Varying an antibody against a bacterial acylphosphatase

The target, a bacterial acylphosphatase: MEKKGAIIKIYGKVQGVGFRYYTQQKAHELSIDGFVQNRPDGSVYVEAEGSEENLDAFILWCHDGPGWARVTNITVQRTPAFGYDEFTIK

The starting antibody Fv: VH: EVKLVESGGGLVQPGGSLKLSCATSGFTFSDSKMYWVRQNSEKRLEWVAFIRDREGEKFYADIVKGRFTISRDNAKNTLYLQMSRLKSEDTAMYYCTRKSKIKFGNVKISVGSDDWGQGTLVTVSA VL: DIQMTQTTSSLSASLGDRVTISCRASQDVNKFVNWYQQKPDGTVKLLIFYASYLQSGVPSRFSGSGSGTDYSLTISNLEQEDIATYFCQQASTLPRTFGGGTKLEIL

Here is the predicted structure of the unmutated complex.
């Protein structure tokens, strides 16, 4: 089983819109482990790992965002797997 | 079968107004994110406006902000673009497009635009 | 705004050829690149999303690749129906922006 990792930074109207909650739900659906966190600059920060295809699907979901989110910019840094065993909200 | 049909284009003077319509069928319109994209005589494509599904938060290209308004009528399955204070630079074929939904394994995600209408021509000329 | 540059505006090739169309972004677009085909009659189809994934119904002779600022679309075994103009588009940062297009003609 080969896992890949990514660091995802999500900018825009992305805090206070349920982003972290829906990200955890999507991560569970895609067997993605890691965490999601609000940052003081108003962005959402994610560390994610899983199969390459599921990780790409997860990244594409973050690009779209939940309901009332407005994602204006997204960056993705590919990494080796981190070693997480669940997806949490921090 | 997905259908997107634009209408309402025509010839207008600078400073004038037009309202474009896009009649849709073959999909659940209220669940779809929609774009207006334009193509000028040099064939350059330019994103104009975007509206999210349902109640529809709206987004605009800087060059049309304050002049154009995107809207939707979910009961009529129709997307609109109200254009005002038109300039010669707004001359283009205007396309209505639907953001694609794709299946990635057992999950659906939204990417790009797979469904485009035939376009409606807007000409702004003195 | 992120500028997407397709330096080749027009390209001629023969049936059966392999052609590659390039697209460069003015900054890293994190693989958020789509490729569109516009036929001579004006119809537009999405070919590739997220740099390399093929849209449903698109022939496997189309492929996409790239990362960072450099992306490409490759068409293998060129067919008559591939006569079209091809556009890249970045979706990393609003506003979404398109390349200027590459018109493909078959000799």
């Amino acid at each position: 089983m080969e896992k890949k990792g990514a660091i995802i930074k999500i900018y825009g109207k992305v805090q206070g819109v349920g982003f972290r909650y829906y990200t955890q739900q999507k991560a569970h659906e895609l067997s993605i482990d890691g965490f999601v966190q609000n940052r003081p600059d108003g962005s959402v920060y994610v560390e994610a790992e899983g199969s390459e295809e599921n990780l790409d699907a997860f990244i594409l979901w973050c690009h779209d965002g939940p309901g009332w989110a407005r994602v204006t910019n997204i960056t993705v840094q590919r990494t080796p797997a981190f070693g997480y065993d669940e997806f949490t909200i921090k | 079968e997905v259908k997107l049909v634009e209408s309402g284009g025509g010839l207008v003077q600078p400073g004038g107004s037009l309202k474009l319509s896009c009649a849709t069928s073959g999909f659940t319109f209220s669940d779809s994110k929609m774009y207006w994209v334009r193509q000028n005589s040099e064939k350059r494509l330019e994103w104009v406006a975007f509206i999210r599904d349902r109640e529809g938060e709206k987004f605009y290209a800087d060059i049309v902000k304050g002049r154009f308004t995107i809207s939707r009528d979910n009961a009529k399955n129709t997307l609109y673009l109200q254009m005002s204070r038109l300039k010669s630079e707004d001359t283009a074929m205007y396309y209505c497009t639907r953001k694609s939904k794709i299946k990635f394994g057992n999950v659906k995600i939204s990417v790009g635009s797979d469904d485009w209408g035939q376009g409606t021509l807007v000409t702004v000329s003195a | 705004d992120i500028q997407m540059t397709q330096t080749t505006s027009s390209l001629s090739a023969s049936l059966g050829d392999r052609v590659t169309i390039s697209c460069r972004a003015s900054q890293d677009v994190n693989k958020f690149v789509n490729w569109y085909q516009q036929k001579p009659d004006g119809t537009v189809k999405l070919l590739i999303f997220y740099a390399s994934y093929l849209q449903s119904g698109v022939p496997s002779r189309f492929s996409g690749s790239g990362s960072g600022t450099d992306y490409s679309l490759t068409i293998s075994n060129l067919e008559q129906e591939d006569i079209a103009t091809y556009f890249c588009q970045q979706a990393s940062t609003l506003p979404r922006t398109f390349g200027g297009g590459t018109k493909l003609e078959i000799l």

The site includes two target helices, one carrying Lys26 to Leu30 and the other Glu53 to Asp64, plus a loop around Trp68 and the strand from Val71 to Arg78. Heavy CDR3 reaches across the helices, heavy CDR2 meets the loop, and the light chain covers the second helix and the strand.

Antibody residues are marked heavy or light and numbered sequentially along each chain; all others belong to the target. Every structure and outcome here is computed, and none has been measured. Each variant is built on the current lead, initially the starting antibody, and compared with it.

The first variant has methionine in place of heavy Glu55, glutamine for heavy Glu57, and alanines for heavy Val111 and light Phe32. Glu55 rests on Trp68, Glu57 grazes that loop, Val111 meets Leu60, and Phe32 lies against Ile59, Leu60, His63, Ile74 and Val76. Predicted binding is unchanged, and the lead stays. Methionine still meets Trp68, but both alanines make only faint contact. Why losing so much packing costs so little is unclear, though a new salt bridge from light Lys31 to Glu52 may compensate.

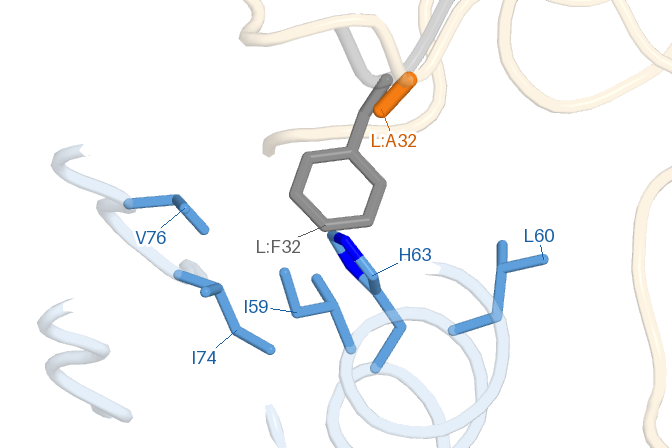
Alanine in place of light Phe32 near Ile59, Leu60, His63, Ile74 and Val76, with the old side chain gray, the new one orange and target residues blue. Throughout, dashed lines are the polar contacts of just the one model drawn; only those that persist from model to model count as bonds in the text.

Next, threonine replaces light Phe32 on that largely hydrophobic patch, and methionine replaces light Tyr53, which hydrogen-bonds to Asp56. This variant ranks far lower, and its position on the target cannot be modelled reliably. Since alanine was tolerated at 32, losing the phenyl ring is an incomplete explanation. The missing tyrosine hydroxyl, or the two changes together, may be responsible.

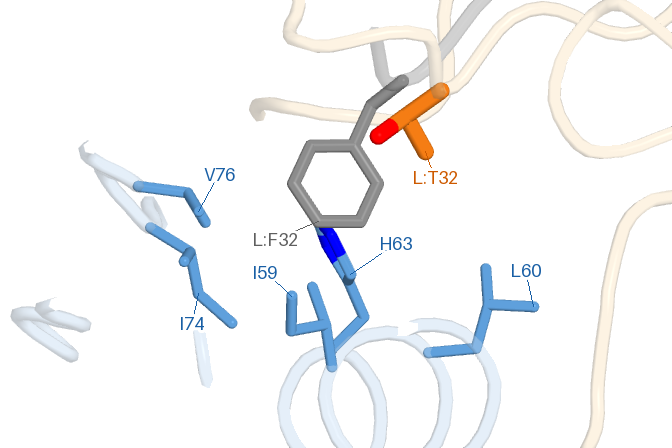
Threonine in place of light Phe32, with Ile59, Leu60, His63, Ile74 and Val76.

Aspartate goes in place of heavy Glu57, which only skims Lys13 and the Trp68 to Arg70 stretch. The substitution is predicted to be neutral and is not kept. The shorter acid settles against Arg70, apparently to little effect.

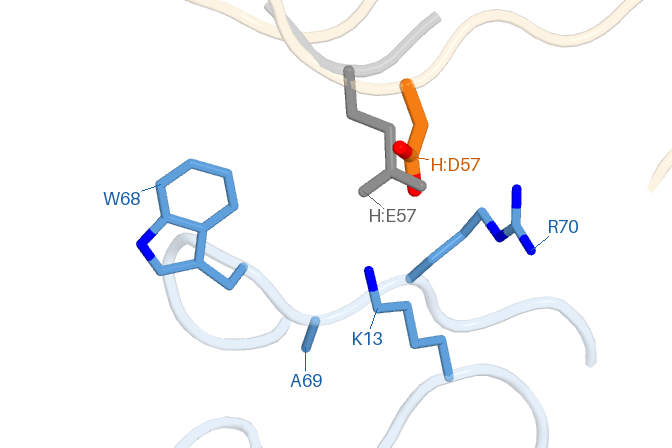
Aspartate in place of heavy Glu57, with Lys13, Trp68, Ala69 and Arg70.

Heavy Ser110, in faint contact with Asp64, becomes asparagine. The ranking holds level, so serine stays. Asparagine does hydrogen-bond to Asp64, but that acid already pairs with heavy Lys33 and Lys99, and another polar partner may merely repay the cost of shedding water.

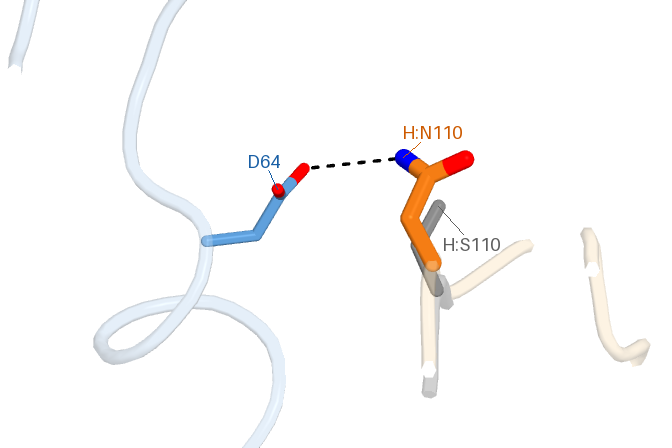
Asparagine in place of heavy Ser110, beside Asp64.

Aspartate then replaces light Ser92, which hydrogen-bonds to the backbone of Ile74, partly through its own backbone. Predicted binding is reduced. Residue 92 now bonds to His63 instead, while light Thr93 loses its bond to Asn73 and light Leu94 its hold on Thr72. A charged group probably fits poorly so close to the target backbone and pulls light CDR3 off the strand.

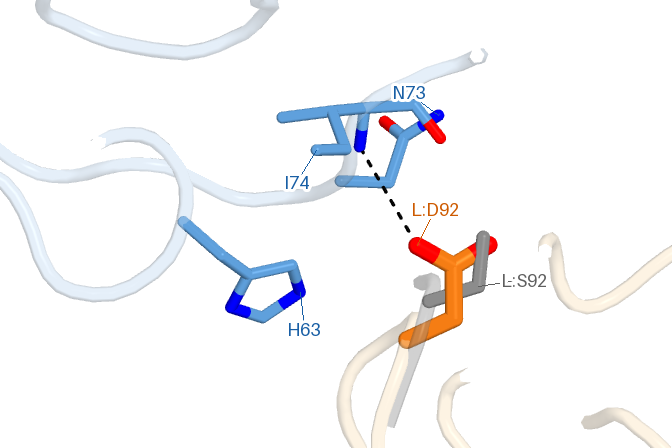
Aspartate in place of light Ser92, with His63, Asn73 and Ile74.

Another variant puts alanine in place of light Ser92 and threonine in place of heavy Val107, which leans on Lys26 and Leu30. It ranks higher and becomes the current lead. Alanine preserves the backbone pairing with Ile74, suggesting that the serine hydroxyl is dispensable. Threonine, shaped like valine, keeps Leu30 and adds hydrogen bonds to Lys26 and Glu29, a plausible match for this partly charged surface. Neither substitution is tested alone.

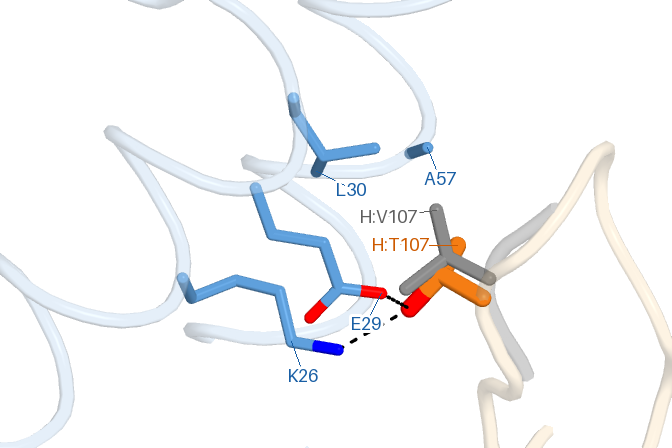
Threonine in place of heavy Val107, with Lys26, Glu29, Leu30 and Ala57.

Four substitutions follow: serine for heavy Asn106, asparagine for heavy Ser110, valine for light Phe32 and glutamate for light Tyr50. The heavy residues brush Glu29 and Asp64 respectively, and Phe32 covers its hydrophobic patch. Tyr50 lies over Asp56, Ile59 and Leu60 and hydrogen-bonds to Arg78. The result is expected to be a much weaker binder, with no dependable bound structure. Removing both rings while bringing an acid near Asp56 is a plausible cause, although the effects cannot be separated.

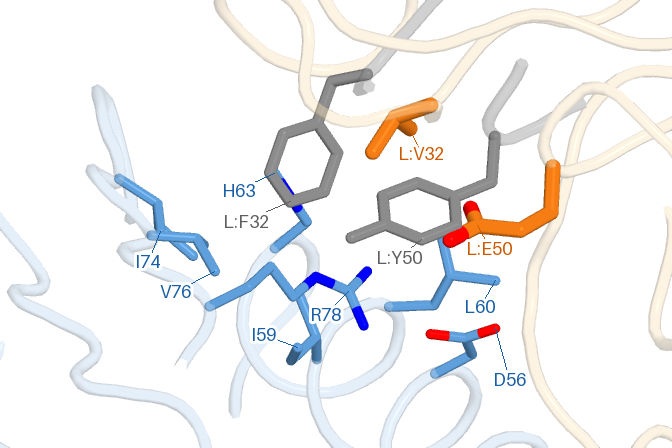
Glutamate in place of light Tyr50 and valine in place of light Phe32, with Asp56, Ile59, Leu60, His63, Ile74, Val76 and Arg78.

Tyrosine takes the place of light Asn30, which touches Thr75 and Val76 and hydrogen-bonds to the latter's backbone. Predicted binding is improved, and this is the new lead. The hydrogen bond disappears, but the ring lies against the same residues. Broad coverage of the strand seems to be worth more here than the polar bond.

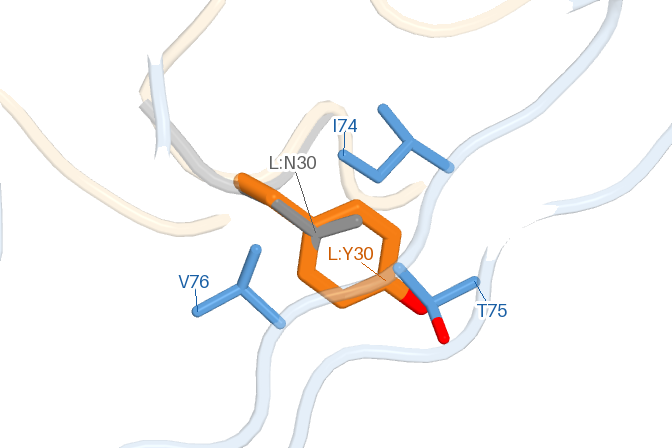
Tyrosine in place of light Asn30, with Ile74, Thr75 and Val76.

In light CDR2, aspartate replaces Tyr50, which contacts Asp56, Leu60 and Arg78, and arginine replaces Tyr53, a hydrogen-bond partner of Asp56. The pair is predicted to be strongly deleterious. Arginine forms a salt bridge with Asp56, but the new aspartate sits near that same negative charge, and the bond to Arg78 is gone. Repulsion and lost aromatic surface probably outweigh the bridge.

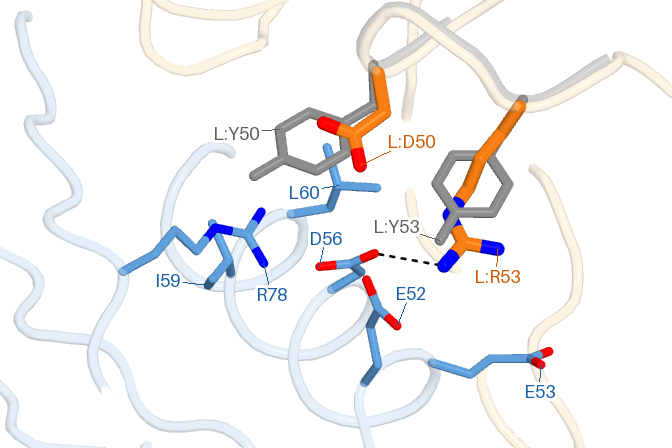
Aspartate in place of light Tyr50 and arginine in place of light Tyr53, with Asp56, Ile59, Leu60 and Arg78.

Light Ala91, whose backbone hydrogen-bonds to His63, becomes threonine. Predicted binding does not shift, and alanine remains. Threonine adds a side-chain bond to His63, perhaps offset by light Thr93 losing its packing with Asn73.

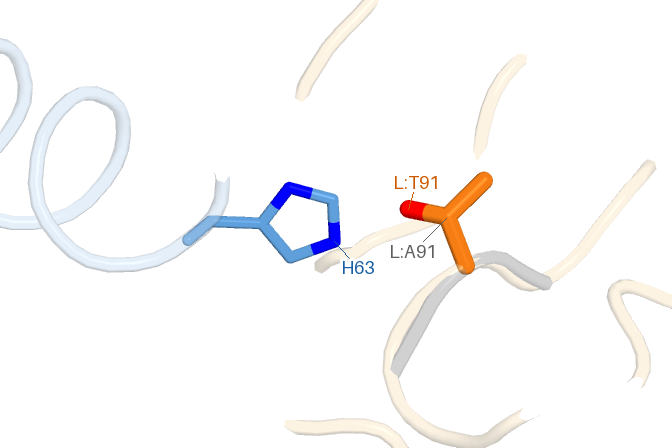
Threonine in place of light Ala91, beside His63.

The next variant has asparagine for heavy Arg52, aspartate for heavy Glu57, tyrosine for heavy Lys101 and tyrosine for light Arg96. In the lead, Arg52 forms a salt bridge with Asp64 and bonds to the backbone from there to Gly67, while Glu57 pairs with Lys13 and touches Arg70. Lys101 has no consistent partner, and Arg96 just reaches His63. The combination is expected to be a stronger binder, and all four carry forward.

Heavy Asn52 gives up the arginine's bonds, but heavy Tyr101 now lies against Asp64 and hydrogen-bonds to it. Heavy Asp57 forms a salt bridge with Arg70, and light Tyr96 rests on His63. Heavy Thr107 loses its bond to Lys26. Trading flexible, little-used cations for rings may help, but no single substitution can claim the gain, and Asp57 alone was neutral earlier.

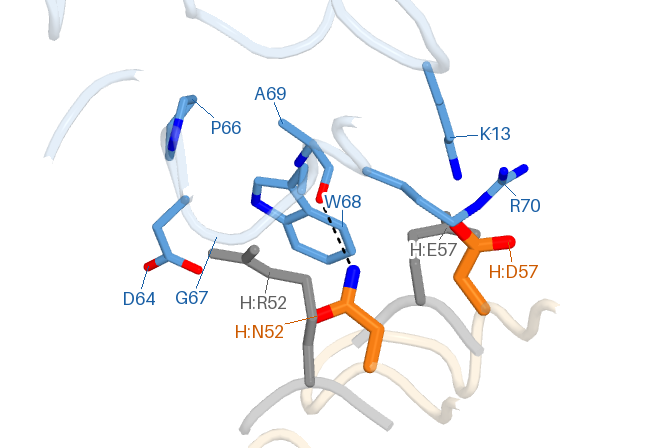
Asparagine in place of heavy Arg52 and aspartate in place of heavy Glu57, with Lys13, Asp64, Gly67, Trp68 and Arg70.

Tryptophan is tried in place of light Tyr30, on Thr75 and Val76. It ranks about the same, leaving the lead as it is. The larger ring meets the same residues, so tyrosine may already cover the useful surface.

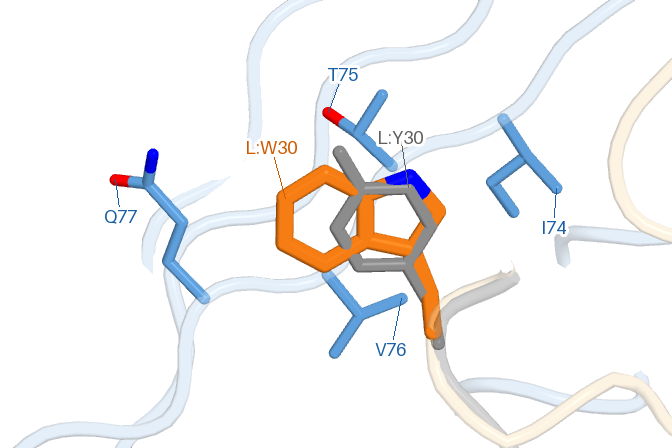
Tryptophan in place of light Tyr30, along Ile74, Thr75, Val76 and Gln77.

Then come phenylalanine for heavy Arg54, leucine for heavy Phe104, phenylalanine for light Tyr30 and arginine for light Leu94. Arg54 touches Trp68, and Phe104 spans Leu30, Glu53, Asn54 and Ala57. Tyr30 sits on Thr75 and Val76, and Leu94 pairs with Thr72. This variant ranks lower. Both new phenylalanines keep their predecessors' partners, and arginine adds a bond to the Val71 backbone, but leucine reaches only Ala57. Reduced coverage of the helices is a likely contributor, as are the contacts lost from heavy Phe50 to Arg70 and heavy Phe59 to Thr72.

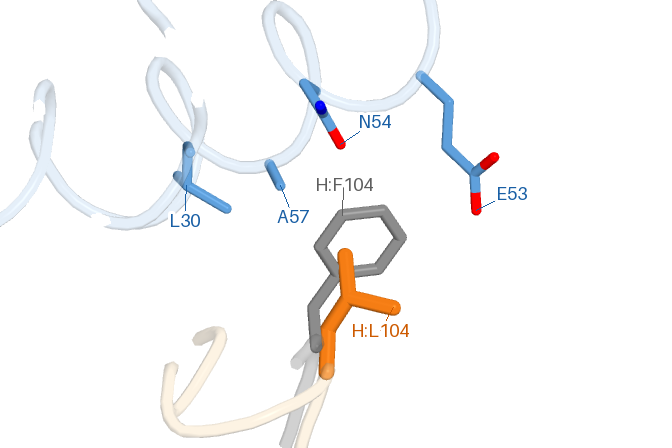
Leucine in place of heavy Phe104, with Leu30, Glu53, Asn54 and Ala57.

A further set puts leucine in place of heavy Phe50, arginine in place of both heavy Lys99 and light Tyr50, and serine in place of light Ala91. Phe50 touches Arg70, Lys99 pairs with Asp64, Tyr50 stretches from Asp56 and Leu60 to Arg78, and Ala91 bonds to His63. Predicted binding is sharply reduced. Positions 99 and 91 keep their bonds, while leucine largely loses Arg70. Light Arg50 gains a salt bridge with Asp56 but surrenders Ile59 and Arg78. Variants with either charge here have now fared badly, suggesting that the tyrosine matters, though it is never changed alone.

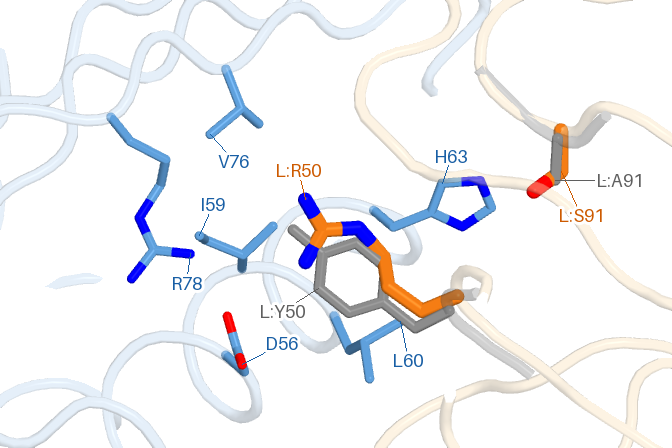
Arginine in place of light Tyr50 and serine in place of light Ala91, with Asp56, Ile59, Leu60, His63 and Arg78.

Leucine replaces heavy Asn106, which grazes Glu29, and serine replaces light Tyr96, which rests on His63. Together they are predicted to be neutral, and neither is adopted. Leucine makes fuller contact with Glu29, while serine has no stable partner. A gain and a loss may cancel, or both contacts may be minor.

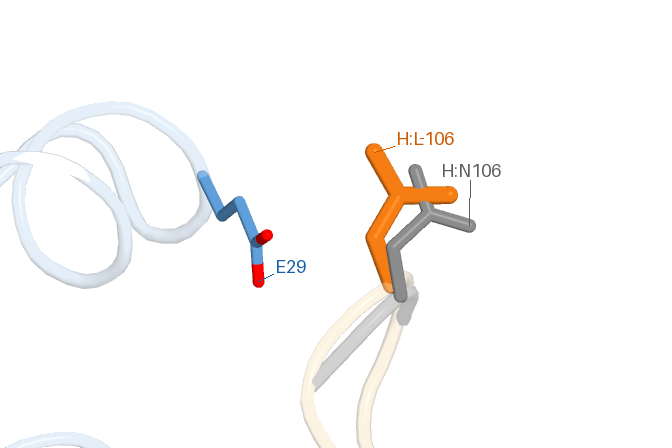
Leucine in place of heavy Asn106, beside Glu29.

Phenylalanine alone now replaces light Tyr30 over Thr75 and Val76. Predicted binding is unchanged, and tyrosine stays. The contacts persist, implying that the ring matters more than its hydroxyl and that this substitution did little harm in the earlier combination.

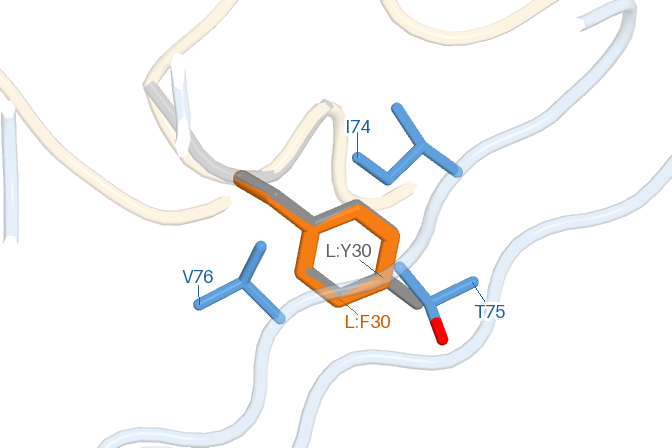
Phenylalanine in place of light Tyr30, with Ile74, Thr75 and Val76.

Tryptophan in place of light Tyr30, on the strand, is paired with methionine in place of light Phe49, a framework residue against Leu60. The variant is expected to be a weaker binder. Tryptophan extends to Gln77, but methionine scarcely reaches Leu60, and heavy Ile109 loses Trp61. Since tryptophan alone was neutral, the loss of Phe49 is the likelier cause.

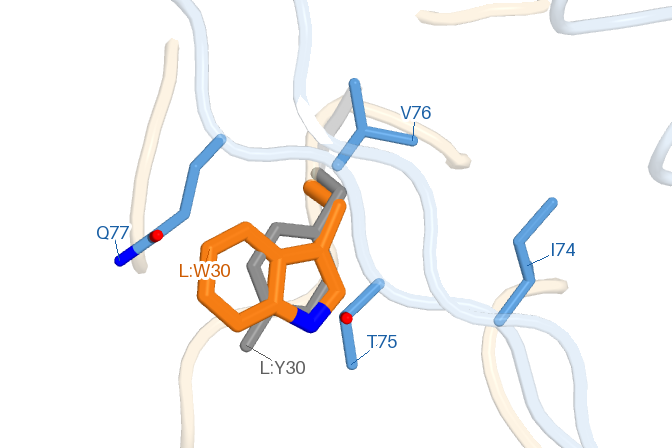
Tryptophan in place of light Tyr30, with Ile74, Thr75, Val76 and Gln77.

Isoleucine replaces light Leu94, which lies against Thr72 and pairs with it backbone to backbone. The ranking is essentially the same, and leucine is retained. Both interactions survive, as is reasonable for a similar side chain and a bond made by the main chain.

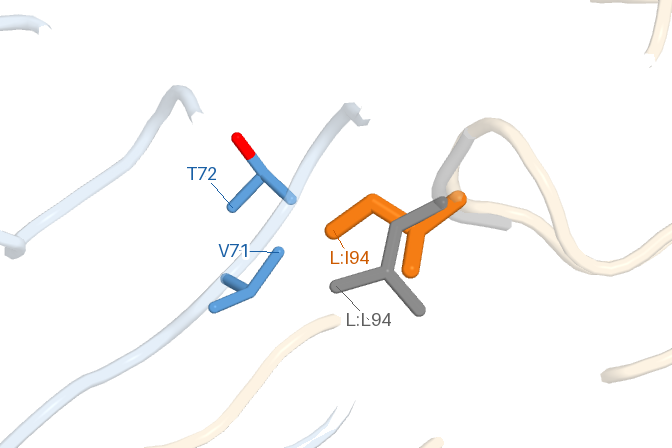
Isoleucine in place of light Leu94, with Val71 and Thr72.

The best design overall is therefore the current lead, with heavy Asn52, Asp57, Tyr101 and Thr107 and light Tyr30, Ala92 and Tyr96. It ranks far above the starting antibody, and its interface is predicted with confidence.

Its sequence is: VH: EVKLVESGGGLVQPGGSLKLSCATSGFTFSDSKMYWVRQNSEKRLEWVAFINDREGDKFYADIVKGRFTISRDNAKNTLYLQMSRLKSEDTAMYYCTRKSYIKFGNTKISVGSDDWGQGTLVTVSA VL: DIQMTQTTSSLSASLGDRVTISCRASQDVYKFVNWYQQKPDGTVKLLIFYASYLQSGVPSRFSGSGSGTDYSLTISNLEQEDIATYFCQQAATLPYTFGGGTKLEIL

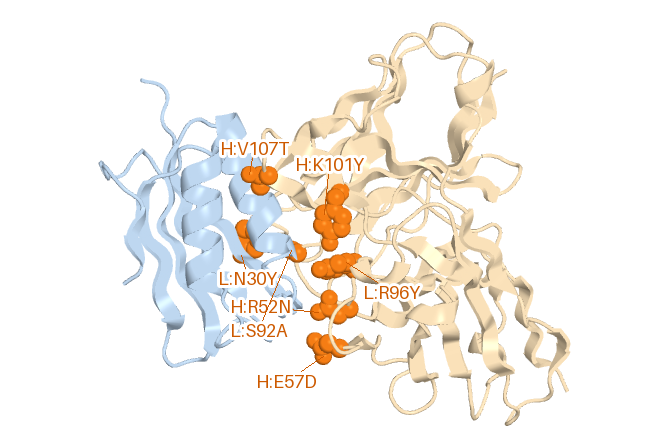
The final complex, with the target pale blue, the antibody pale orange and side chains that differ from the start shown as orange spheres.

The predictions favor hydrophobic, often aromatic, coverage of the helix around Leu60. Light Phe49, Tyr50 and Phe32 and heavy Phe104 and Ile109 supply it, although Phe32 proved replaceable in one combination. Asp56 appears best served by the uncharged tyrosines at light 50 and 53. Asp64 takes heavy Lys33, Lys99 and Tyr101, Arg70 pairs with an acid at heavy 57, and threonine at heavy 107 suits the surface at Glu29 and Leu30.

Along the strand, the predictions favor an aromatic ring at light 30, with tyrosine, phenylalanine and tryptophan about equal. They also favor a small, uncharged residue at light 92 that lets light CDR3 pair with the backbone of Thr72 and Ile74. They argue against aspartate at light 92, charge at light 50 and removing the rings at light 49 or heavy 104, with the last three warnings resting on combined substitutions. An extra hydrogen bond to His63 or Asp64 brings no predicted gain by itself, and variants that trade a tyrosine for a salt bridge to Asp56 rank far lower.